# Recognition of UPF0102 Protein DRG34_06435 by a Small Helical Binder

The target is UPF0102 protein DRG34_06435, a bacterial protein.

Target sequence: MGQDGKQSRRGSKTHLVQGHEGEQLAVRHLKRLGYRIVCRNYRCPLGEIDIIARHRGVLVFVEVKSRRSGAFGSPKWAITPAKQRKLSQVAWHYLQKCDLTETNARFDVVTVSGRKGAPLLEVIENAFESTY

Starting binder, the first reference: MNARQRIIFRILSEAYKKLGLNAEEILAVFDYAEKYVPREGDYTEENVKEIAEEYSEDVLEELRRYRRRRRREEEEE

The predicted pose of the binder on its target:
Amino acid sequence: MGQDGKQSRRGSKTHLVQGHEGEQLAVRHLKRLGYRIVCRNYRCPLGEIDIIARHRGVLVFVEVKSRRSGAFGSPKWAITPAKQRKLSQVAWHYLQKCDLTETNARFDVVTVSGRKGAPLLEVIENAFESTY
Amino acid sequence: MNARQRIIFRILSEAYKKLGLNAEEILAVFDYAEKYVPREGDYTEENVKEIAEEYSEDVLEELRRYRRRRRREEEEE
């Protein structure tokens, strides 16, 4: 009866990709696309950024969004103005702390959807600039 | 980041260097900079520094007013 419990960290295919697992998948996906990870889970008094990376010489601040497959009310990856502002504030803090205030930088979003065993990942480069 | 965002970041960095800022003040200066730097404008990599310098004193003045107001509130007990 208890034989399945000891190895079932992924025992149900209906289990959504969440939290730490979503971030791990995003990191792997970004590396495959040529990103080099600089920092994960950057925290400061202003908030958090999930991933900081470099891609082709550009410093990239990455937000990872996990979504339940097939249950979307909202059709897109859109980052709300409030979230964009929060990410910008934290990004500034990182740049100031590292004395990189003159560097070229951007904001990307990685969406992680689908079920365990069949995750779907998408990278949206320059996620804030898409509103223009 | 587009050039406007870099202008805003530069204004904030200058205020931070000149006056020091706690977390609440960083948020306030972000607001001031977004208020003063128009959303529409001919912002380029080449004019980021000049435009940031143009608006920096206005933003610093807003911060100094903010600090004076906070000090009055604290003196009321």
């Amino acid at each position: 009866m208890g034989q399945d419990g000891k190895q079932s960290r992924r025992g149900s295919k209906t289990h959504l990709v969440q939290g730490h697992e979503g971030e791990q998948l995003a990191v792997r996906h970004l590396k495959r696309l040529g990103y080099r990870i600089v920092c994960r889970n950057y925290r400061c008094p202003l908030g958090e950024i999930d991933i900081i990376a470099r891609h082709r010489g550009v410093l990239v601040f990455v937000e990872v969004k996990s979504r339940r497959s097939g249950a979307f009310g909202s059709p897109k990856w859109a980052i709300t103005p409030a979230k964009q502002r929060k990410l910008s504030q934290v990004a500034w803090h990182y740049l100031q702390k590292c004395d990189l205030t003159e560097t070229n930088a951007r904001f990307d979003v990685v969406t992680v959807s689908g079920r365990k065993g069949a995750p779907l990942l998408e990278v949206i480069e320059n996620a804030f600039e898409s509103t223009y | 980041m587009n050039a406007r965002q870099r202008i805003i970041f530069r204004i904030l960095s200058e205020a931070y260097k000149k006056l020091g800022l706690n977390a609440e003040e960083i948020l306030a200066v972000f607001d001031y900079a977004e208020k003063y730097v128009p959303r529409e404008g001919d912002y380029t990599e080449e004019n980021v520094k000049e435009i940031a310098e143009e608006y920096s004193e206005d933003v610093l003045e807003e911060l100094r007013r903010y600090r004076r107001r906070r000090r009055r509130e604290e003196e009321e007990e």

Structures and outcomes alike are computed; no effect described here has been tested by experiment.

## The first helix and the loop before it

The first variant makes two changes in the binder's helix 1, F9L and L12V. In the reference, F9 packs against the target's S88, W92 and L95, and L12 against W92. In silico, the variant's affinity declines steeply relative to the reference. L9 keeps W92 but exchanges S88 and L95 for Y132, while V12 still meets W92. The whole pose shifts, and the binder's M1 loses its backbone pairing with the target's A105. Losing the aromatic ring at position 9 may be responsible, though the pair leaves this open. The starting design remains the reference.

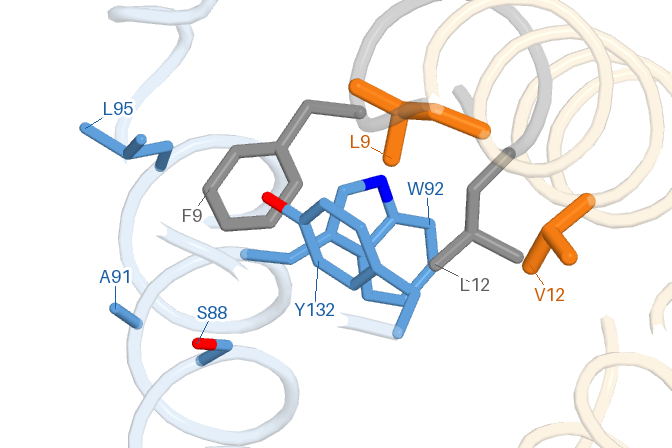
F9L and L12V in close-up, with the old side chains gray, the new ones orange, and the target's S88, A91, W92, L95 and Y132 blue. Here and below, any dashes link polar atoms that lie close in one sampled model; only those that persist from model to model count as bonds in the text.

The next variant joins N2S, in the loop before helix 1, with E61R in helix 3. N2 forms a backbone hydrogen bond to the target's E129; E61 has no steady contact with the target. Predicted affinity for the target: improved. S2 only grazes E129 and R61 stays clear of the target, while the binder's unchanged R6 gains a hydrogen bond to N104. That bond may help, but the contacts are a thin explanation. Both changes are carried into the reference.

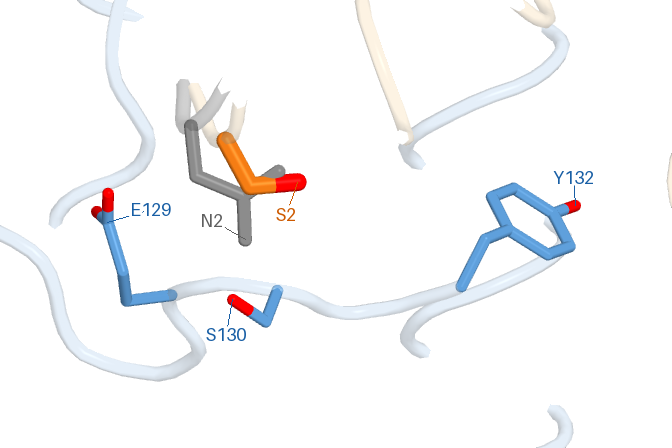
N2S in close-up, with the target's E129, S130 and Y132.

R6H and E34L come next, in helices 1 and 2. R6 hydrogen-bonds to the target's N104, and E34 has no steady partner. Where these changes are made, the binder's predicted affinity slips a long way. H6 now hydrogen-bonds to the backbone of T103, and L34 packs against R85 and Y132. New contacts evidently do not guarantee a better prediction. Swapping an acid for a greasy side chain near the positively charged R85 may be unfavorable, but the two changes cannot be separated. The reference stands.

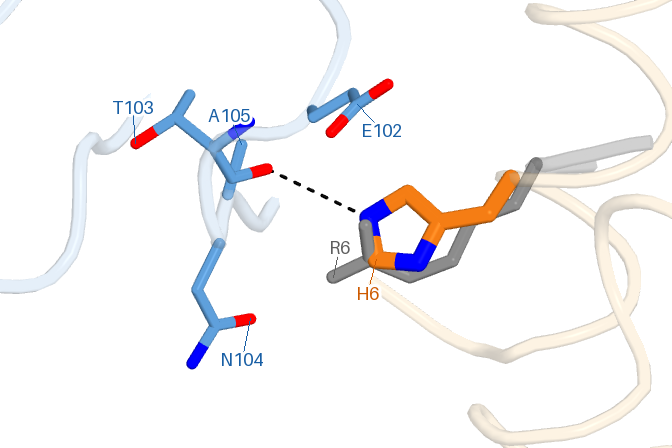
R6H in close-up, with the target's E102, T103, N104 and A105.

F9L is now made alone. In the reference, F9 packs on the target's S88, W92 and L95, and its backbone hydrogen-bonds to W92. Regarding the target, the variant is predicted to be a far worse binder than the reference. The model does not place the interface reliably enough for L9's contacts to be read. With no second change to share the blame, the loss belongs to this substitution: leucine is greasy too, but it lacks the flat aromatic ring, which is probably what matters beside W92. F9 stays.

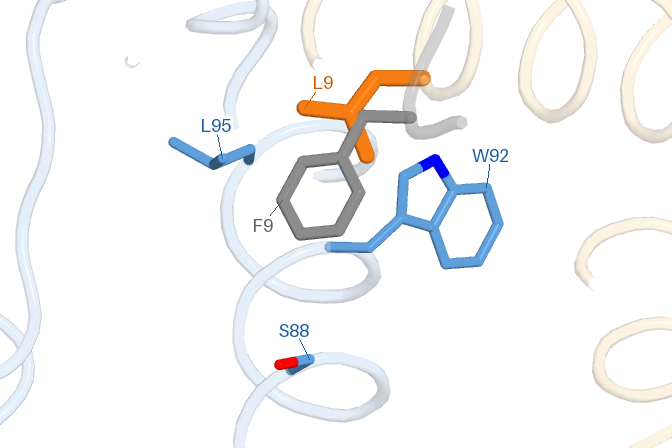
F9L in close-up, with the target's S88, W92 and L95.

## The second helix and its neighbors

L27V trims a side chain in helix 2. L27 packs against the target's L46 and Q89. In silico, the variant's affinity improves over the reference. V27 makes only slight contact with the same two residues, while S2 regains a backbone hydrogen bond to E129. The smaller side chain may simply fit more easily, but the contacts do not settle the matter. V27 enters the reference.

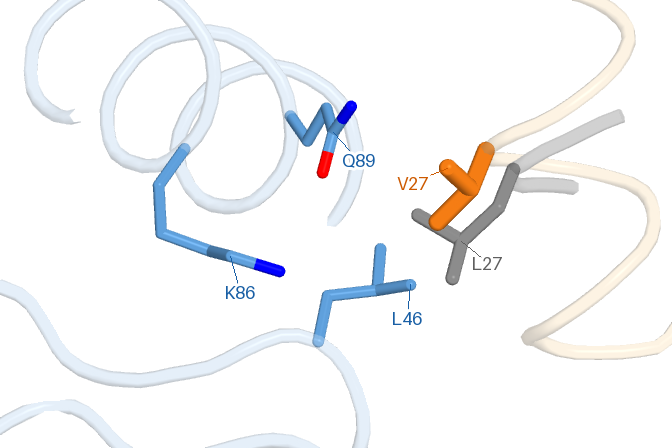
L27V in close-up, with the target's L46, K86 and Q89.

I8V and F9S alter adjacent positions in helix 1. I8 has no steady target contact; F9 packs on S88, W92 and L95. Predicted affinity for the target: much worsened. V8 reaches Y132, and S9 exchanges its predecessor's packing for a hydrogen bond to W92. The pose shifts, and M1 loses its contacts with A105 and F107. Small, polar serine probably cannot replace the greasy surface of phenylalanine, although I8V may contribute. Neither change is kept.

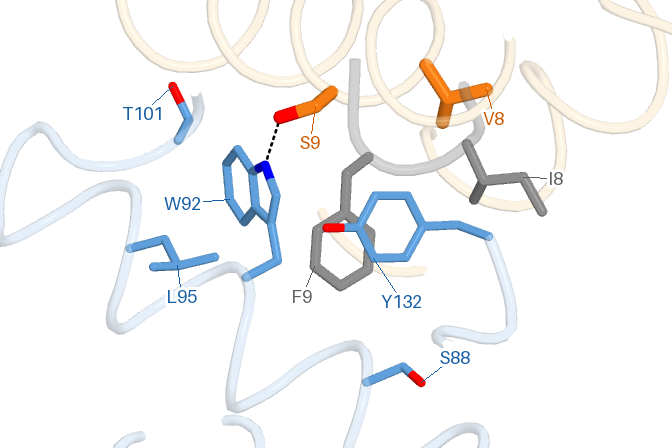
I8V and F9S in close-up, with the target's S88, W92, L95, T101 and Y132.

F9M and L12I test other greasy side chains. F9 covers the target's S88, W92 and L95, and L12 packs on W92. Where both are changed, the binder's predicted affinity slips heavily. M9 holds S88 and W92 but gives up L95; I12 stays on W92, which the binder's F30 now also touches. Methionine is greasy but not aromatic, so the result fits a need for a ring at position 9, without proving it. The reference is unchanged.

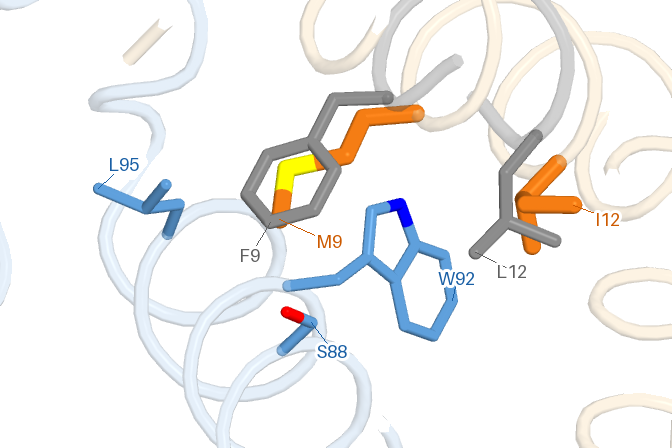
F9M and L12I in close-up, with the target's S88, W92 and L95.

F9K and V27R place positive charges in helices 1 and 2. F9 sits on S88, W92 and L95, while V27 lightly touches L46 and Q89. Regarding the target, this variant is predicted to be a far worse binder than the reference. Neither new side chain has a dependable placement, so there are no contacts to interpret. Charge is a poor substitute for a greasy ring, a likely problem at position 9; the share due to V27R is unknown. Both are dropped.

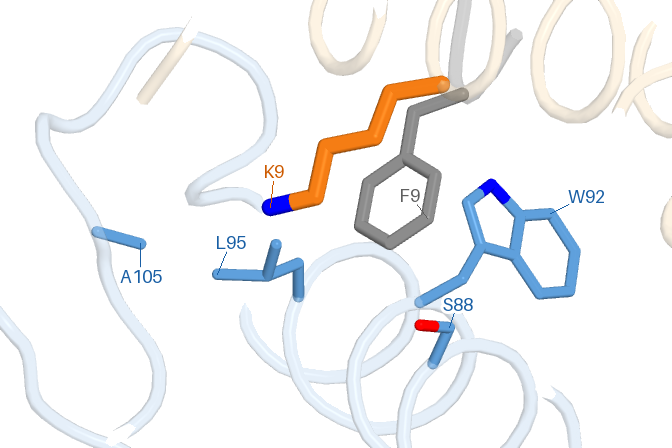
F9K in close-up, laid onto the earlier design's pose, with the target's S88, W92, L95 and A105.

## The charged edge and the N-terminal loop

R10N removes a positive charge from helix 1, where R10 forms a salt bridge with the target's E102. In silico, the variant's affinity is about on par with the reference. N10 has no steady target contact, but the binder's K49 forms a salt bridge with E102 instead. This replacement may compensate for the lost charge. The reference keeps R10.

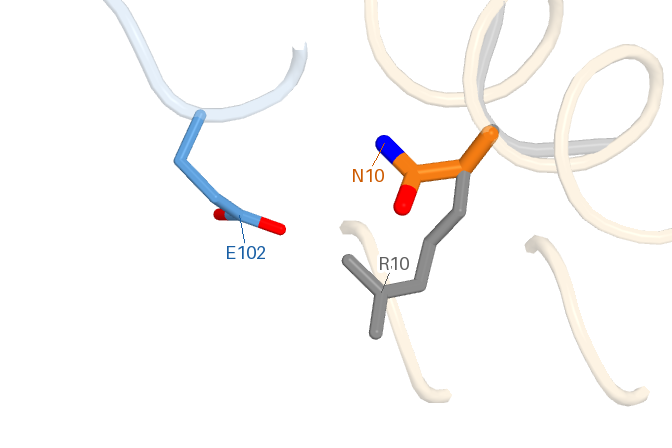
R10N in close-up, with the target's E102.

S2Y and V27M enlarge two side chains. S2 offers a backbone hydrogen bond to the target's E129, and V27 makes light contact with L46 and Q89. Predicted affinity for the target: worsened. Y2 only brushes N126, E129 and S130, while M27 packs on L46 and Q89. M1 no longer packs on F107. Bulk at position 2 may disturb the loop, but M27 could equally be at fault despite its fuller contact. S2 and V27 remain.

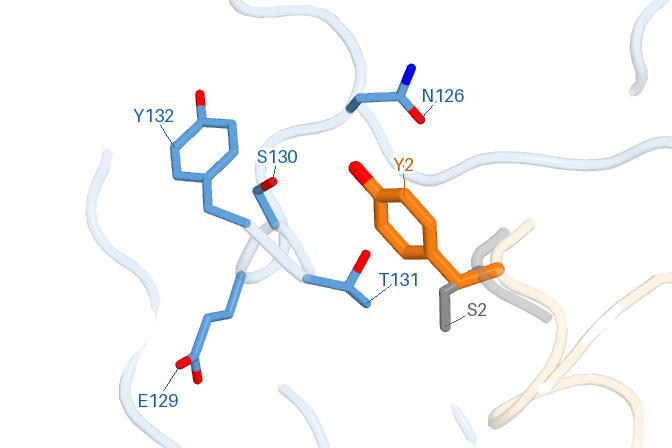
S2Y in close-up, with the target's N126, E129, S130, T131 and Y132.

R6E and R10K both fall in helix 1. R6 lightly touches the target's T103, and R10 pairs with E102. Where these changes are made, the binder's predicted affinity slips. E6 loses its target contact, K10 preserves the salt bridge, and S2 loses its backbone bond to E129. Since K10 keeps its charge and its partner, the reversed charge at position 6, in a region that includes acidic E102, is the likelier cause. The reference is retained.

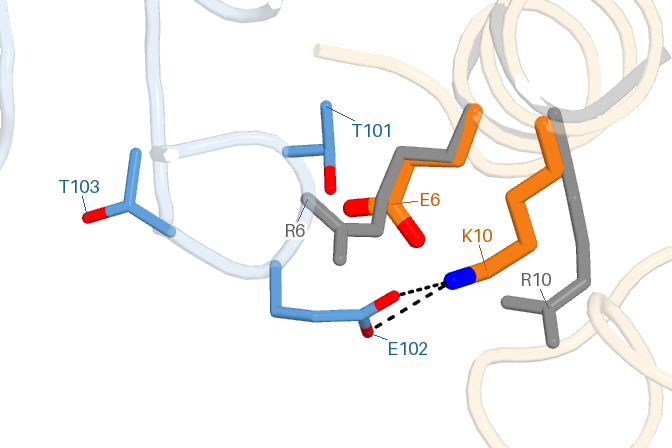
R6E and R10K in close-up, with the target's T101, E102 and T103.

R10Q and L12Q bring two neutral, polar side chains to helix 1. R10 pairs with the target's E102, and L12 packs on W92. Regarding the target, the variant is predicted to be a far worse binder than the reference. Q10 loses E102; Q12 still packs on W92 and hydrogen-bonds to Q89. R10N was tolerated, so suspicion falls on polarity at position 12, although the pair does not isolate it. Both changes are discarded.

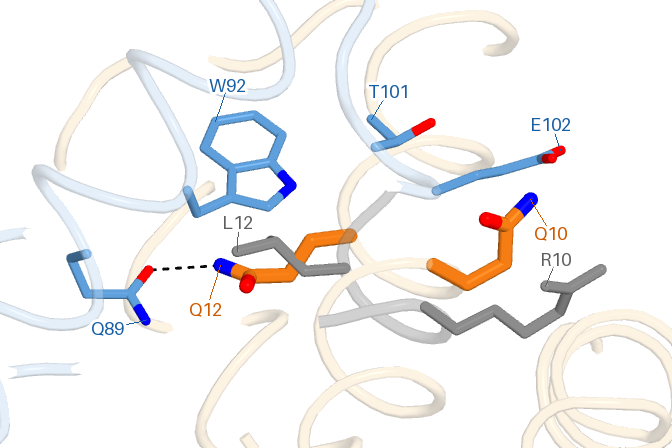
R10Q and L12Q in close-up, with the target's Q89, W92, T101 and E102.

## Positions at the margin

I8A shortens a helix 1 side chain with no steady target contact, and R39M replaces a loop residue that lightly touches the target's Y132. In silico, the variant's affinity declines steeply relative to the reference. A8 and M39 both lack steady contacts. Elsewhere, S2 loses its bond to E129 and D31 its salt bridge with R85, while F30 packs on W92. I8 may support the binder's own fold, but the target contacts do not explain so large a drop. The reference stands.

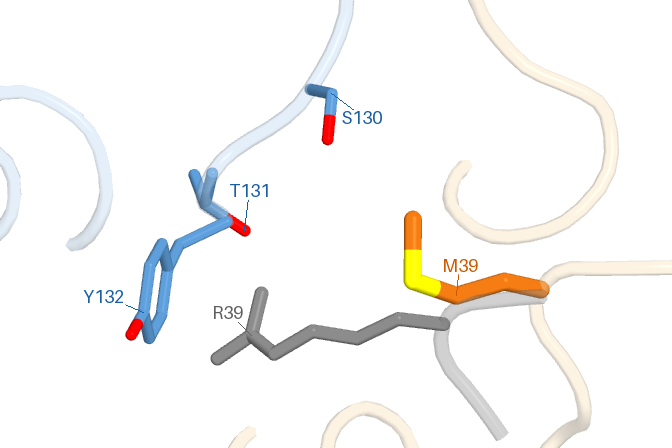
R39M in close-up, with the target's S130, T131 and Y132.

R4M and I26P change helices 1 and 2. R4 lightly touches the target's Y132; I26 packs on L46 and W92. Predicted affinity for the target: much worsened. M4 packs on Y132, and P26 still meets L46 and W92. Retained contact is therefore not enough. Proline fits poorly within helices, so I26P may strain helix 2, though R4M has not been ruled out. I26 and R4 stay.

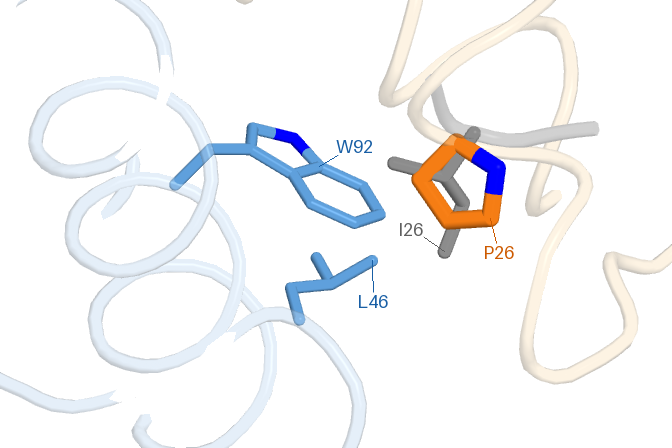
I26P in close-up, with the target's L46 and W92.

## Around W92 and Q96

L12V and S13Y are adjacent changes in helix 1. L12 packs on the target's W92, and S13 hydrogen-bonds to W92 and Q96. Where both are made, the binder's predicted affinity climbs. V12 remains on W92, while Y13 packs across W92, Q96 and T101. F30 also packs on W92, although D31 loses its salt bridge with R85. The broader aromatic surface of tyrosine may help, but V12 could share the credit. Both changes join the reference.

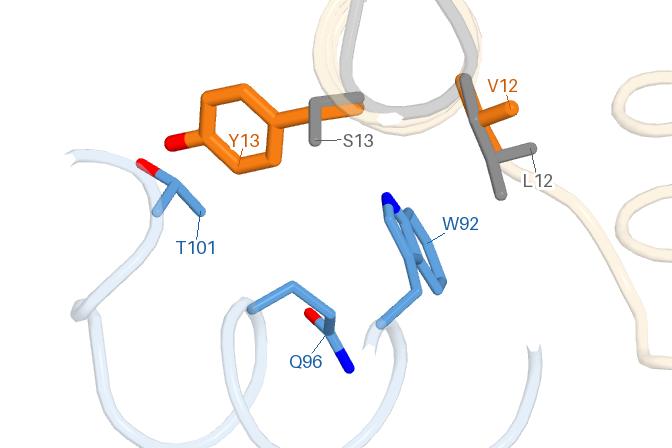
L12V and S13Y in close-up, with the target's W92, Q96 and T101.

Y13S restores serine while V12 stays, and E50A changes helix 3. Y13 packs on W92, Q96 and T101; E50 has no steady target contact. Regarding the target, the variant is predicted to be about as good a binder as the reference. S13 recovers hydrogen bonds to W92 and Q96, and A50 remains without contact. Polar bonding may make up for the lost ring, unless E50A hides a cost. The reference keeps Y13 and E50.

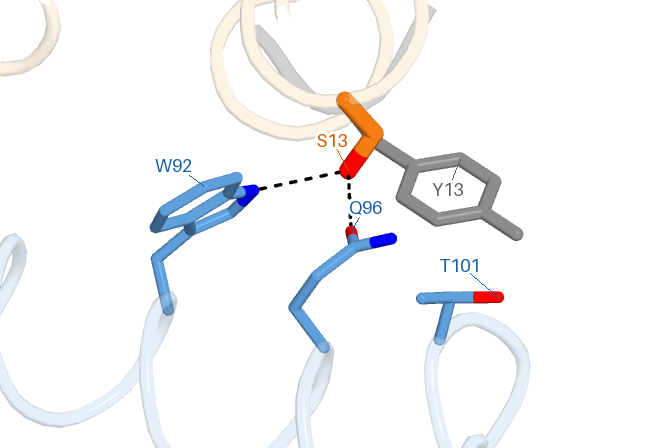
Y13S in close-up, with the target's W92, Q96 and T101.

A23H enlarges a helix 2 side chain that lightly touches the target's P45 and L46. In silico, the variant's affinity is about on par with the reference. H23 packs on P45, but this added contact brings no clear predicted gain, perhaps because it lies at the margin. A23 is retained.

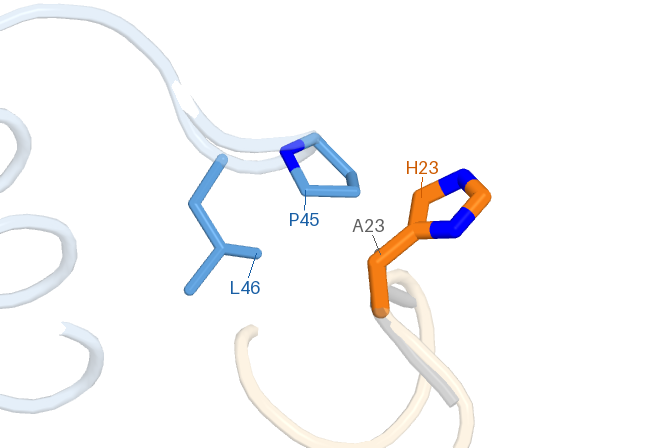
A23H in close-up, with the target's P45 and L46.

The overall best design carries N2S, E61R, L27V, L12V and S13Y, and is predicted to bind far better than the start.

Final binder sequence: MSARQRIIFRIVYEAYKKLGLNAEEIVAVFDYAEKYVPREGDYTEENVKEIAEEYSEDVLRELRRYRRRRRREEEEE

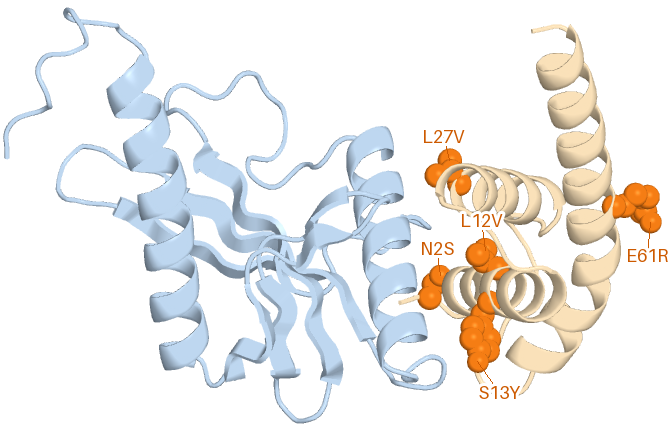
The whole final complex, with the target pale blue, the binder pale orange, and the side chains that differ from the start shown as orange spheres.

## What this target wants from a binder

The predictions favor a greasy, partly aromatic face built around the target's W92. Phenylalanine at binder position 9 is the clearest requirement: leucine alone is heavily penalized, and methionine, serine and lysine also fail in paired variants. Position 12 suits a compact greasy side chain, with valine present in the best design; glutamine there is suspect. Position 13 accepts tyrosine or serine, so its aromatic ring looks useful rather than essential.

In helix 2, isoleucine at position 26 covers L46 and W92, and proline is best avoided. Valine is favored over leucine at position 27, while arginine and methionine appear only in poorer pairs. Y16 and F30 also pack on W92, but neither was varied, so their importance is inferred from contact alone.

Near E102, a positive charge is sensible but not indispensable at position 10, since asparagine is tolerated when K49 takes over. Acid at position 6 is a risk. In the loop, M1 pairs with A105 through its backbone and packs on F107; a small serine beside it is a safer choice than tyrosine.

Above all, the predictions favor suitable chemistry in a stable pose over contact for its own sake.